# Designing a minibinder against THEM4

The target is the acyl-coenzyme A thioesterase THEM4 from Penicillium, possibly a single domain of it.

Target sequence: MRSLFEGYRPTFKPHSLGYEAESLLLLTPSQQMCYYDGKLFGGYIALLMDRILADCCKHKDKPAFTAYLNTSFNHSVPPSGPMLLRAWPEKVEGRKVFLKGSVRIPGKEAHDWVDAVRTDALFIRPKP

Its site spans strands carrying T11 to P14, E22, L24, R104 and W113, and loops carrying R9, L26, P82, A110 and H111. The binder has 63 residues and meets this surface with two helices.

Starting binder: SNKEALLELFMEIVEDNKKDAKELIKKYKKGMSKKDFKKELKKLQRHFIDITEMFIEMFEELN

The predicted pose of the binder on its target:
Amino acid sequence: MRSLFEGYRPTFKPHSLGYEAESLLLLTPSQQMCYYDGKLFGGYIALLMDRILADCCKHKDKPAFTAYLNTSFNHSVPPSGPMLLRAWPEKVEGRKVFLKGSVRIPGKEAHDWVDAVRTDALFIRPKP
Amino acid sequence: SNKEALLELFMEIVEDNKKDAKELIKKYKKGMSKKDFKKELKKLQRHFIDITEMFIEMFEELN
């Protein structure tokens, strides 16, 4: 079985509230990851987003728990081709980390990358 | 094409890195310590290396 996260490789840069995370990803998913009409399964996209959001808010290598993941599907994501996963913190209140995320894909014109998927999320860091 | 889209994304990566570097330099000029400046610059360098490595690998895989 191929890993559901094959090709996923998060990178991090400083942010005032912690870190931004990005992963440039080239999917060649099996047909099992496609829903009707050869489009990438929305649940799989949400899984990828949950992963990068979690990586964005890790503390001392301990995972945070997903409290909610609100995902908007603005454009169909093809099952192949490049995509850029992004996650960044919006607000931190104690153990609560409010995050934003996106999946960017090429638009119809090569220079027009678009946010195909946007996520608002809340993750809870473990107690000290 | 997907290669053309990747070339455009590469330009975005470079511009983002330039913007982030300019912001860090401004913080240094406003009083950030030399030690902290070096630390933050290394983090920015690591990110640029990592994201450009992923770009190169992907560019080689596409037709």

All structures and binding changes here come from computation, not from experiment. Substitutions are always in the binder, and each mutant is compared with the parent sequence, the best design up to that point.

## The helices over the target's strands

Would I to Y at position 51, with E to K at position 61, disrupt binding? Yes, predicted binding weakens. On the second helix, Y51 only grazes the target, as I51 does, and K61 keeps the contact with target L26. However, binder H47 loses its contact with target T11 and its hydrogen bond to E22, perhaps displaced by the bulkier tyrosine.

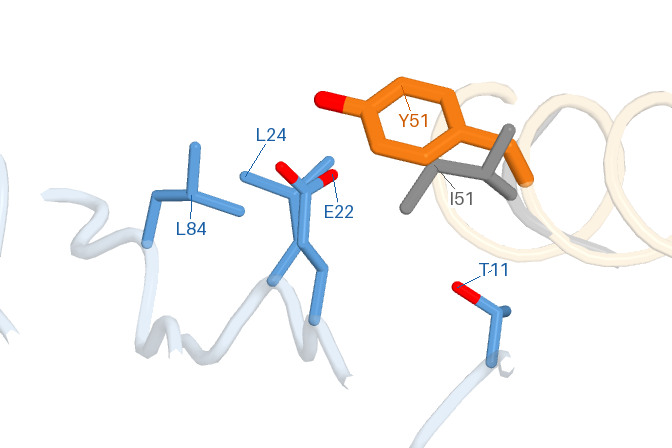
I to Y at position 51 near target T11, E22, L24 and L84, with the old side chain gray, the new one orange and target residues blue. Throughout, dashed lines are the polar contacts of just the one model drawn; the text counts only contacts that most of the models share.

Does binding get worse or better with A to S at position 5 and H to F at position 47? Much worse, most likely, and no reliable pose emerges. In the parent sequence, A5 nestles against target P106, A110 and W113, while H47 lies along T11 to K13. Serine adds polarity to a snug spot, and phenylalanine cannot hydrogen-bond to E22; either could be responsible.

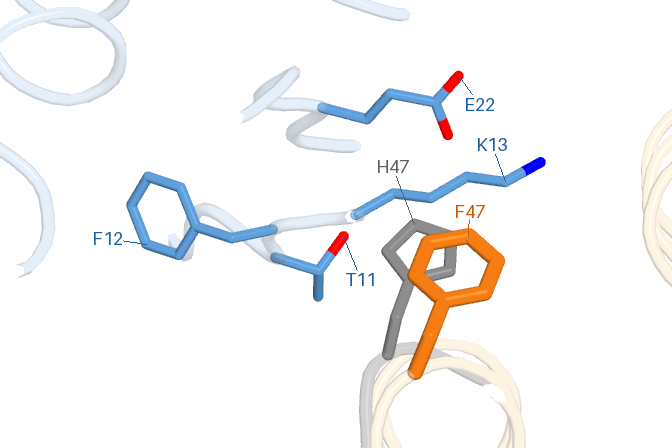
H to F at position 47, with target T11, F12, K13 and E22.

Compared with the parent sequence, do L to Y at position 9, D to V at 50, M to Q at 58 and L to V at 62 improve binding? No, predicted binding falls sharply, leaving the binder's placement uncertain. The original residues cover target L24, W113, T11 and L26, so several contacts, mostly hydrophobic, are at risk together.

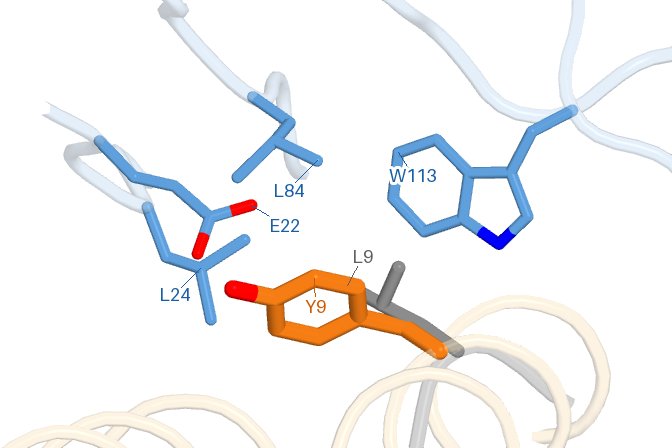
L to Y at position 9, with target E22, L24, L84 and W113.

Would L to V at position 9 disrupt binding on its own? Yes, severely, according to the model, which finds no dependable pose. L9 reaches from the first helix to target L24 and W113. Valine is also hydrophobic, but it is shorter and less suited to a helix, so shape probably matters.

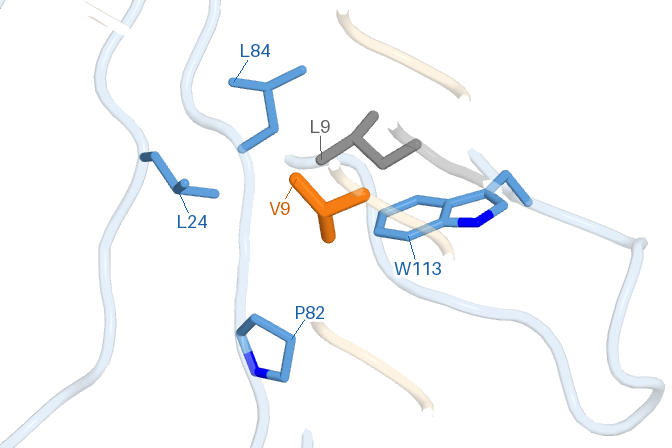
L to V at position 9, with target L24, P82, L84 and W113.

Is binding worse or better with I to K at position 25 and H to F at position 47? Far worse, the model predicts, with no clear docking arrangement. Binder I25 has no lasting target contact, though lysine could disturb the fold. F47 again removes the hydrogen bond to target E22, making it a suspect, but it is never tested alone.

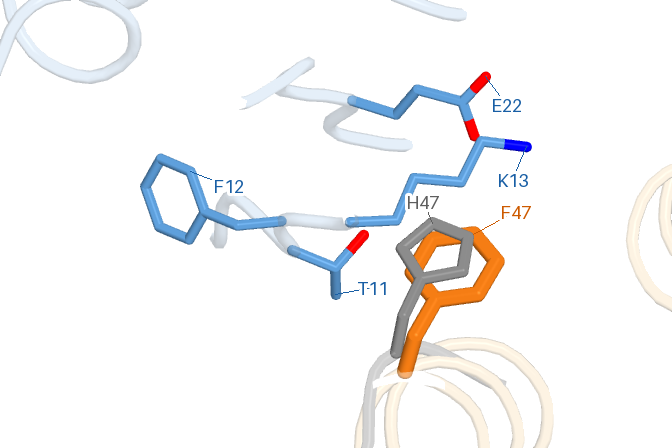
H to F at position 47, beside target T11 to K13 and E22.

Does L to G at position 9 improve on the parent sequence? No, computed binding declines steeply and the pose becomes unreliable. Glycine removes the side chain that meets target L24 and W113, and probably loosens the helix too.

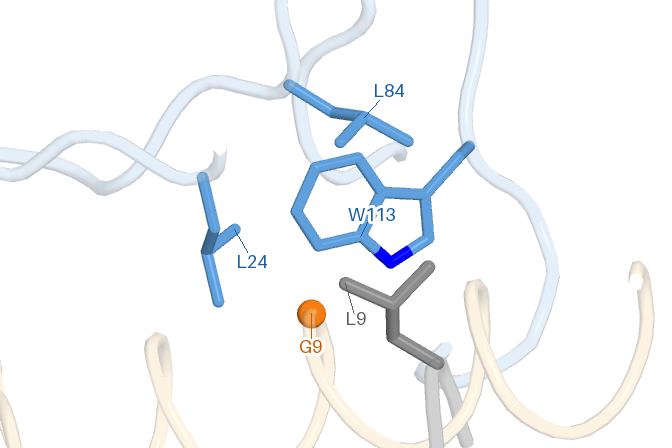
L to G at position 9, with target L24, L84 and W113.

Would A to V at position 5, with M to Y at position 58, disrupt binding? Yes, it is expected to weaken. V5 touches target P82 and P106 but loses alanine's contacts with A110 and W113, including a backbone hydrogen bond. Y58 gives up P82 and hydrogen-bonds to the target backbone at G7 and L24. Those new bonds apparently cannot offset the losses.

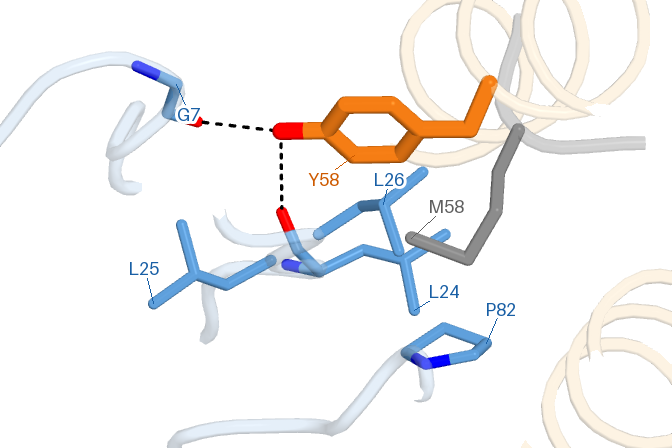
M to Y at position 58, with target G7, L24, L25, L26 and P82.

Is binding worse or better with E to D at position 8, L to F at 9, E to L at 12 and D to E at 50? Worse, most likely, and the model cannot settle on a pose. L12 cannot keep the salt bridge to target R104, and F9 puts a rigid ring where leucine meets L24 and W113. Contacts with target H111 and T11 may also suffer, so the cause remains open.

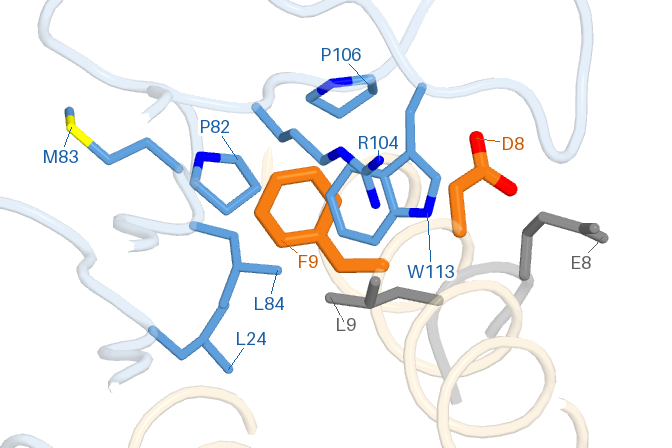
L to F at position 9 and E to D at 8, with target L24, P82, L84, R104 and W113.

## The first helix and the target's loops

Does N to Y at position 2 improve on the parent sequence? Yes, predicted binding improves. N2 touches only target P82, whereas Y2 spreads across G81, P82 and P106, and binder L6 gains contact with W113. Aromatic rings sit well against prolines, which plausibly explains the gain. This mutant becomes the parent sequence.

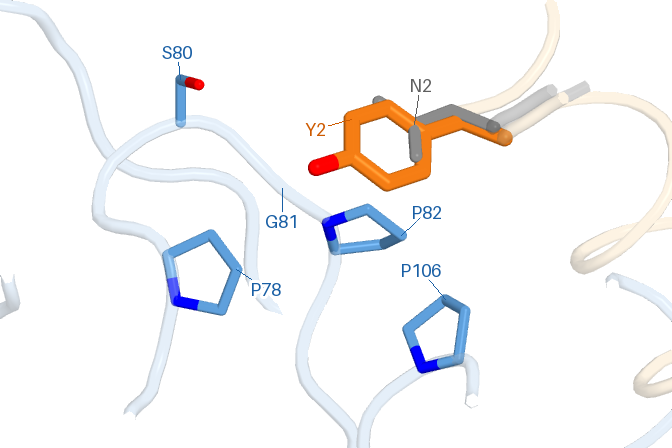
N to Y at position 2, with target P78, S80, G81, P82 and P106.

Would L to F at position 6, L to H at 9, D to V at 20 and L to V at 62 disrupt binding? Yes, the computed loss is large, with no trustworthy pose. Both leucines facing target W113 change, the salt bridge from D20 to target K13 becomes impossible, and the side chain meeting target L26 shortens. No single substitution can be blamed.

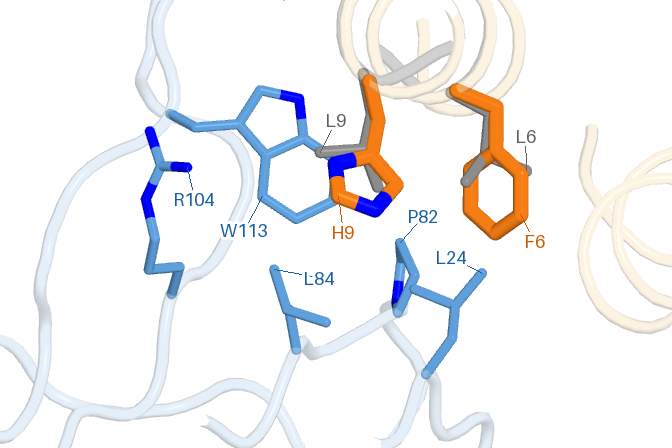
L to H at position 9 and L to F at 6, with target L24, P82, L84, R104 and W113.

Does binding get worse or better with E to Y at position 8? Most likely neither. Y8 keeps the contact with target H111 and adds A110, while binder I51 loses touch with target T11. Extra coverage of this loop seems to bring little, and E8 stays.

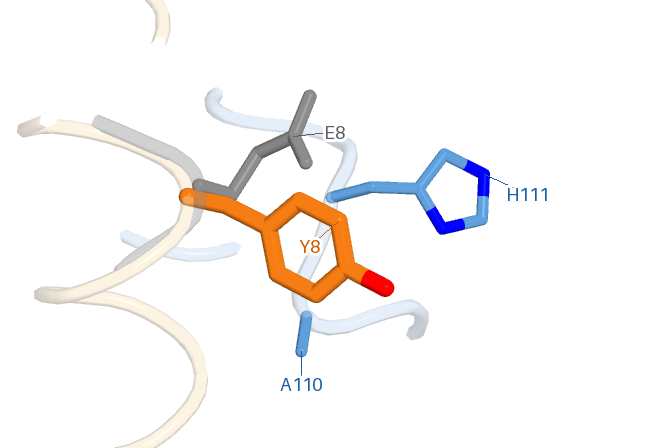
E to Y at position 8, with target A110 and H111.

## Along the strands and their edges

Do K to G at position 43, H to W at 47, M to R at 54 and M to V at 58 improve on the parent sequence? Yes, modelled binding improves. G43 largely lets go of target P14, and W47 covers T11 to K13 as histidine does. R54 trades methionine's contacts for hydrogen bonds to the target backbone at G7 and L24, a role that suits arginine's long reach. The smaller V58 still meets target L24 and L26, and binder L6 gains L24 and P82. The credit cannot be divided, and all four substitutions carry forward.

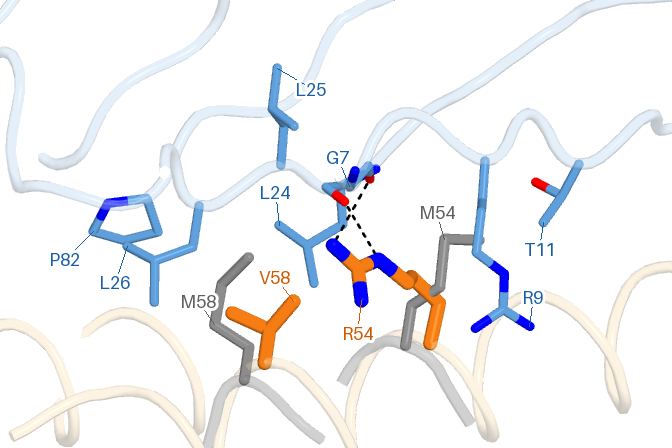
M to R at position 54 and M to V at 58, with target G7, R9, T11, L24, L26 and P82.

Would F to Y at position 10, with D to E at position 16, disrupt binding? No, it is predicted to enhance binding. D16 only brushes target K13, but the longer E16 forms a salt bridge with it, despite the nearby negative charges of target E20 and E22. Position 10 makes no stable target contact before or after. The bridge is the likelier cause, though it is not isolated, and both substitutions join the parent sequence.

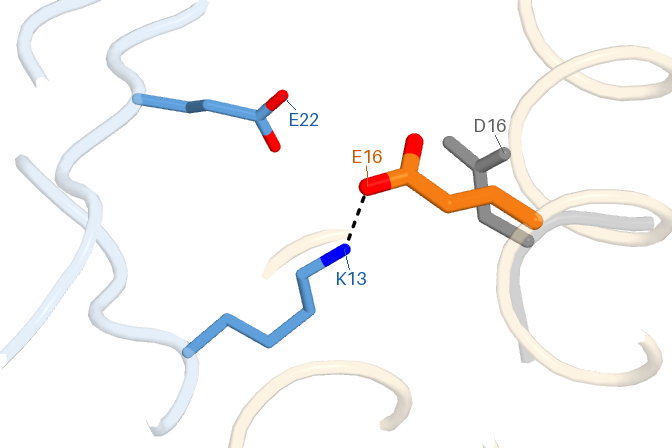
D to E at position 16, with target K13 and E22.

Is binding worse or better with Y to N at position 2, E to Y at 8, I to F at 51 and R to Q at 54? Most likely neither. N2 gives up target G81 and P106, Y8 adds A110, and F51 shifts from T11 and E22 to L24 and L84. Q54 hydrogen-bonds to the target backbone at R9 and L24 without placing a positive charge near R9. Gains and losses may cancel, and the parent sequence stays.

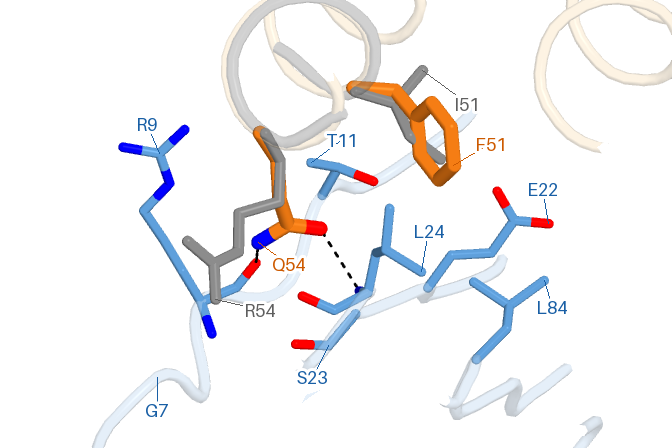
R to Q at position 54 and I to F at 51, with target G7, R9, T11, E22, L24 and L84.

## The two ends of the interface

Does S to Y at position 1 improve on the parent sequence? No, predicted binding declines greatly. S1 scarcely reaches target A110, whereas Y1 lies against P106, E109 and A110 and hydrogen-bonds to the backbone of G107 and E109. These added contacts do not explain the decline.

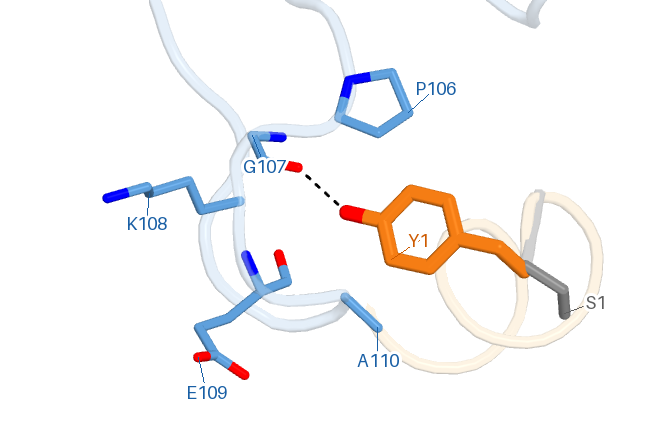
S to Y at position 1, with target P106 to A110.

Would E to D at position 57, with V to L at position 58, disrupt binding? No, binding looks undisturbed in the model. D57 keeps the salt bridge to target R9, and L58 adds L25 to valine's contacts with L24 and L26. Both substitutions preserve the chemistry, which may be enough here, but neither is kept.

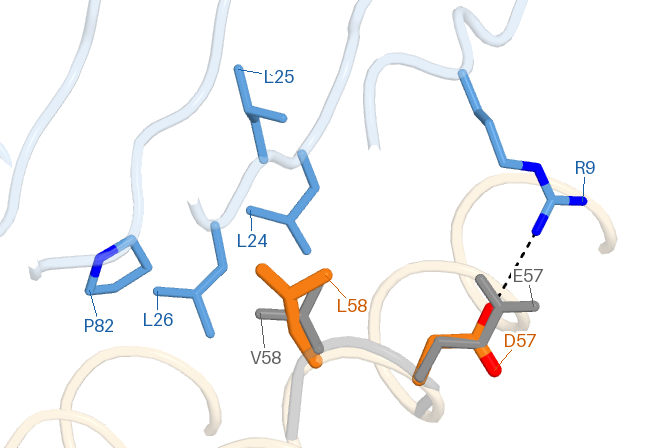
V to L at position 58 and E to D at 57, with target R9, L24, L25, L26 and P82.

Is binding worse or better with E to Y at position 4 and L to A at position 9? Far worse, most likely. Position 4 only skims target A110 either way. A9 still touches target W113, but binder L6 loses both P82 and W113. Given the earlier results at position 9, the small alanine probably leaves this hydrophobic cluster underfilled.

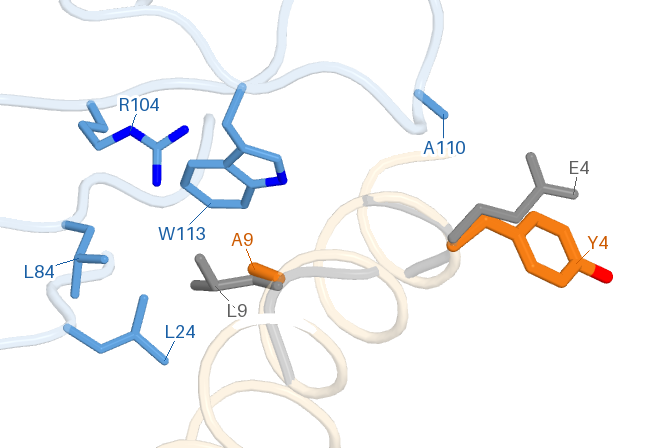
L to A at position 9 and E to Y at 4, with target L24, L84, R104, A110 and W113.

Does E to L at position 12 improve on the parent sequence? No, computed binding declines. E12 forms a salt bridge with target R104, while L12 finds no lasting partner. Since this substitution stands alone, the lost charge pair is the likely reason.

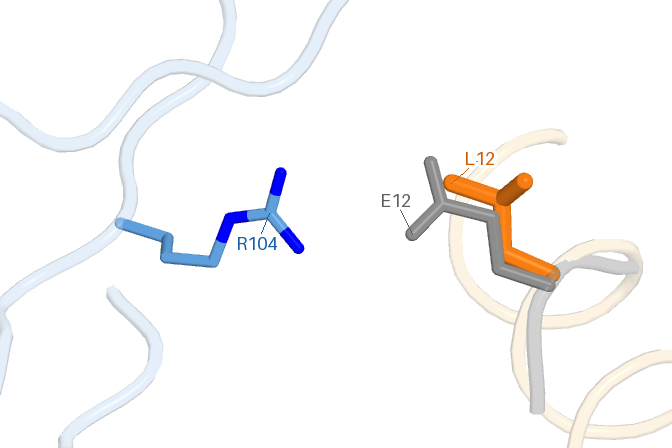
E to L at position 12, with target R104.

## The interface as a whole

The best design adds Y2, Y10, E16, G43, W47, R54 and V58 to the starting binder. It is predicted to bind far better than the start, with a confidently modelled interface.

Final binder: SYKEALLELYMEIVEENKKDAKELIKKYKKGMSKKDFKKELKGLQRWFIDITERFIEVFEELN

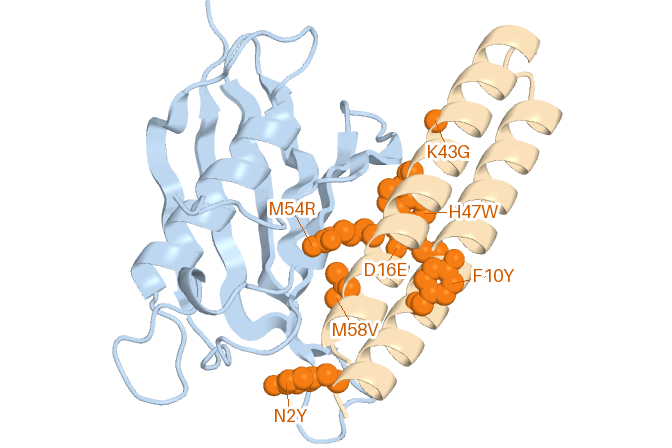
The final complex, with the target pale blue, the binder pale orange and side chains that differ from the start as orange spheres.

On the first helix, the predictions favor a hydrophobic cluster around target W113, P82 and P106: tyrosine at position 2, a small alanine at 5, and leucines at 6 and 9. They also favor acidic side chains facing the target's basic ones, with binder E12 at R104, E16 and D20 at K13, and either acid at 57 for R9.

On the second helix, the favored design has W47 across target T11 to K13, hydrogen-bonded to E22 in the final model. It suggests a hydrogen-bond donor at 54 for the target backbone and aliphatic side chains at 58 and 62 for the L24 to L26 patch, although these preferences rest on combined substitutions.

The predictions argue against replacing L9, removing the charge at 12 or placing tyrosine at 1, and less directly against phenylalanine at 47 or a larger residue at 5. Extra contacts alone do not ensure better predicted binding.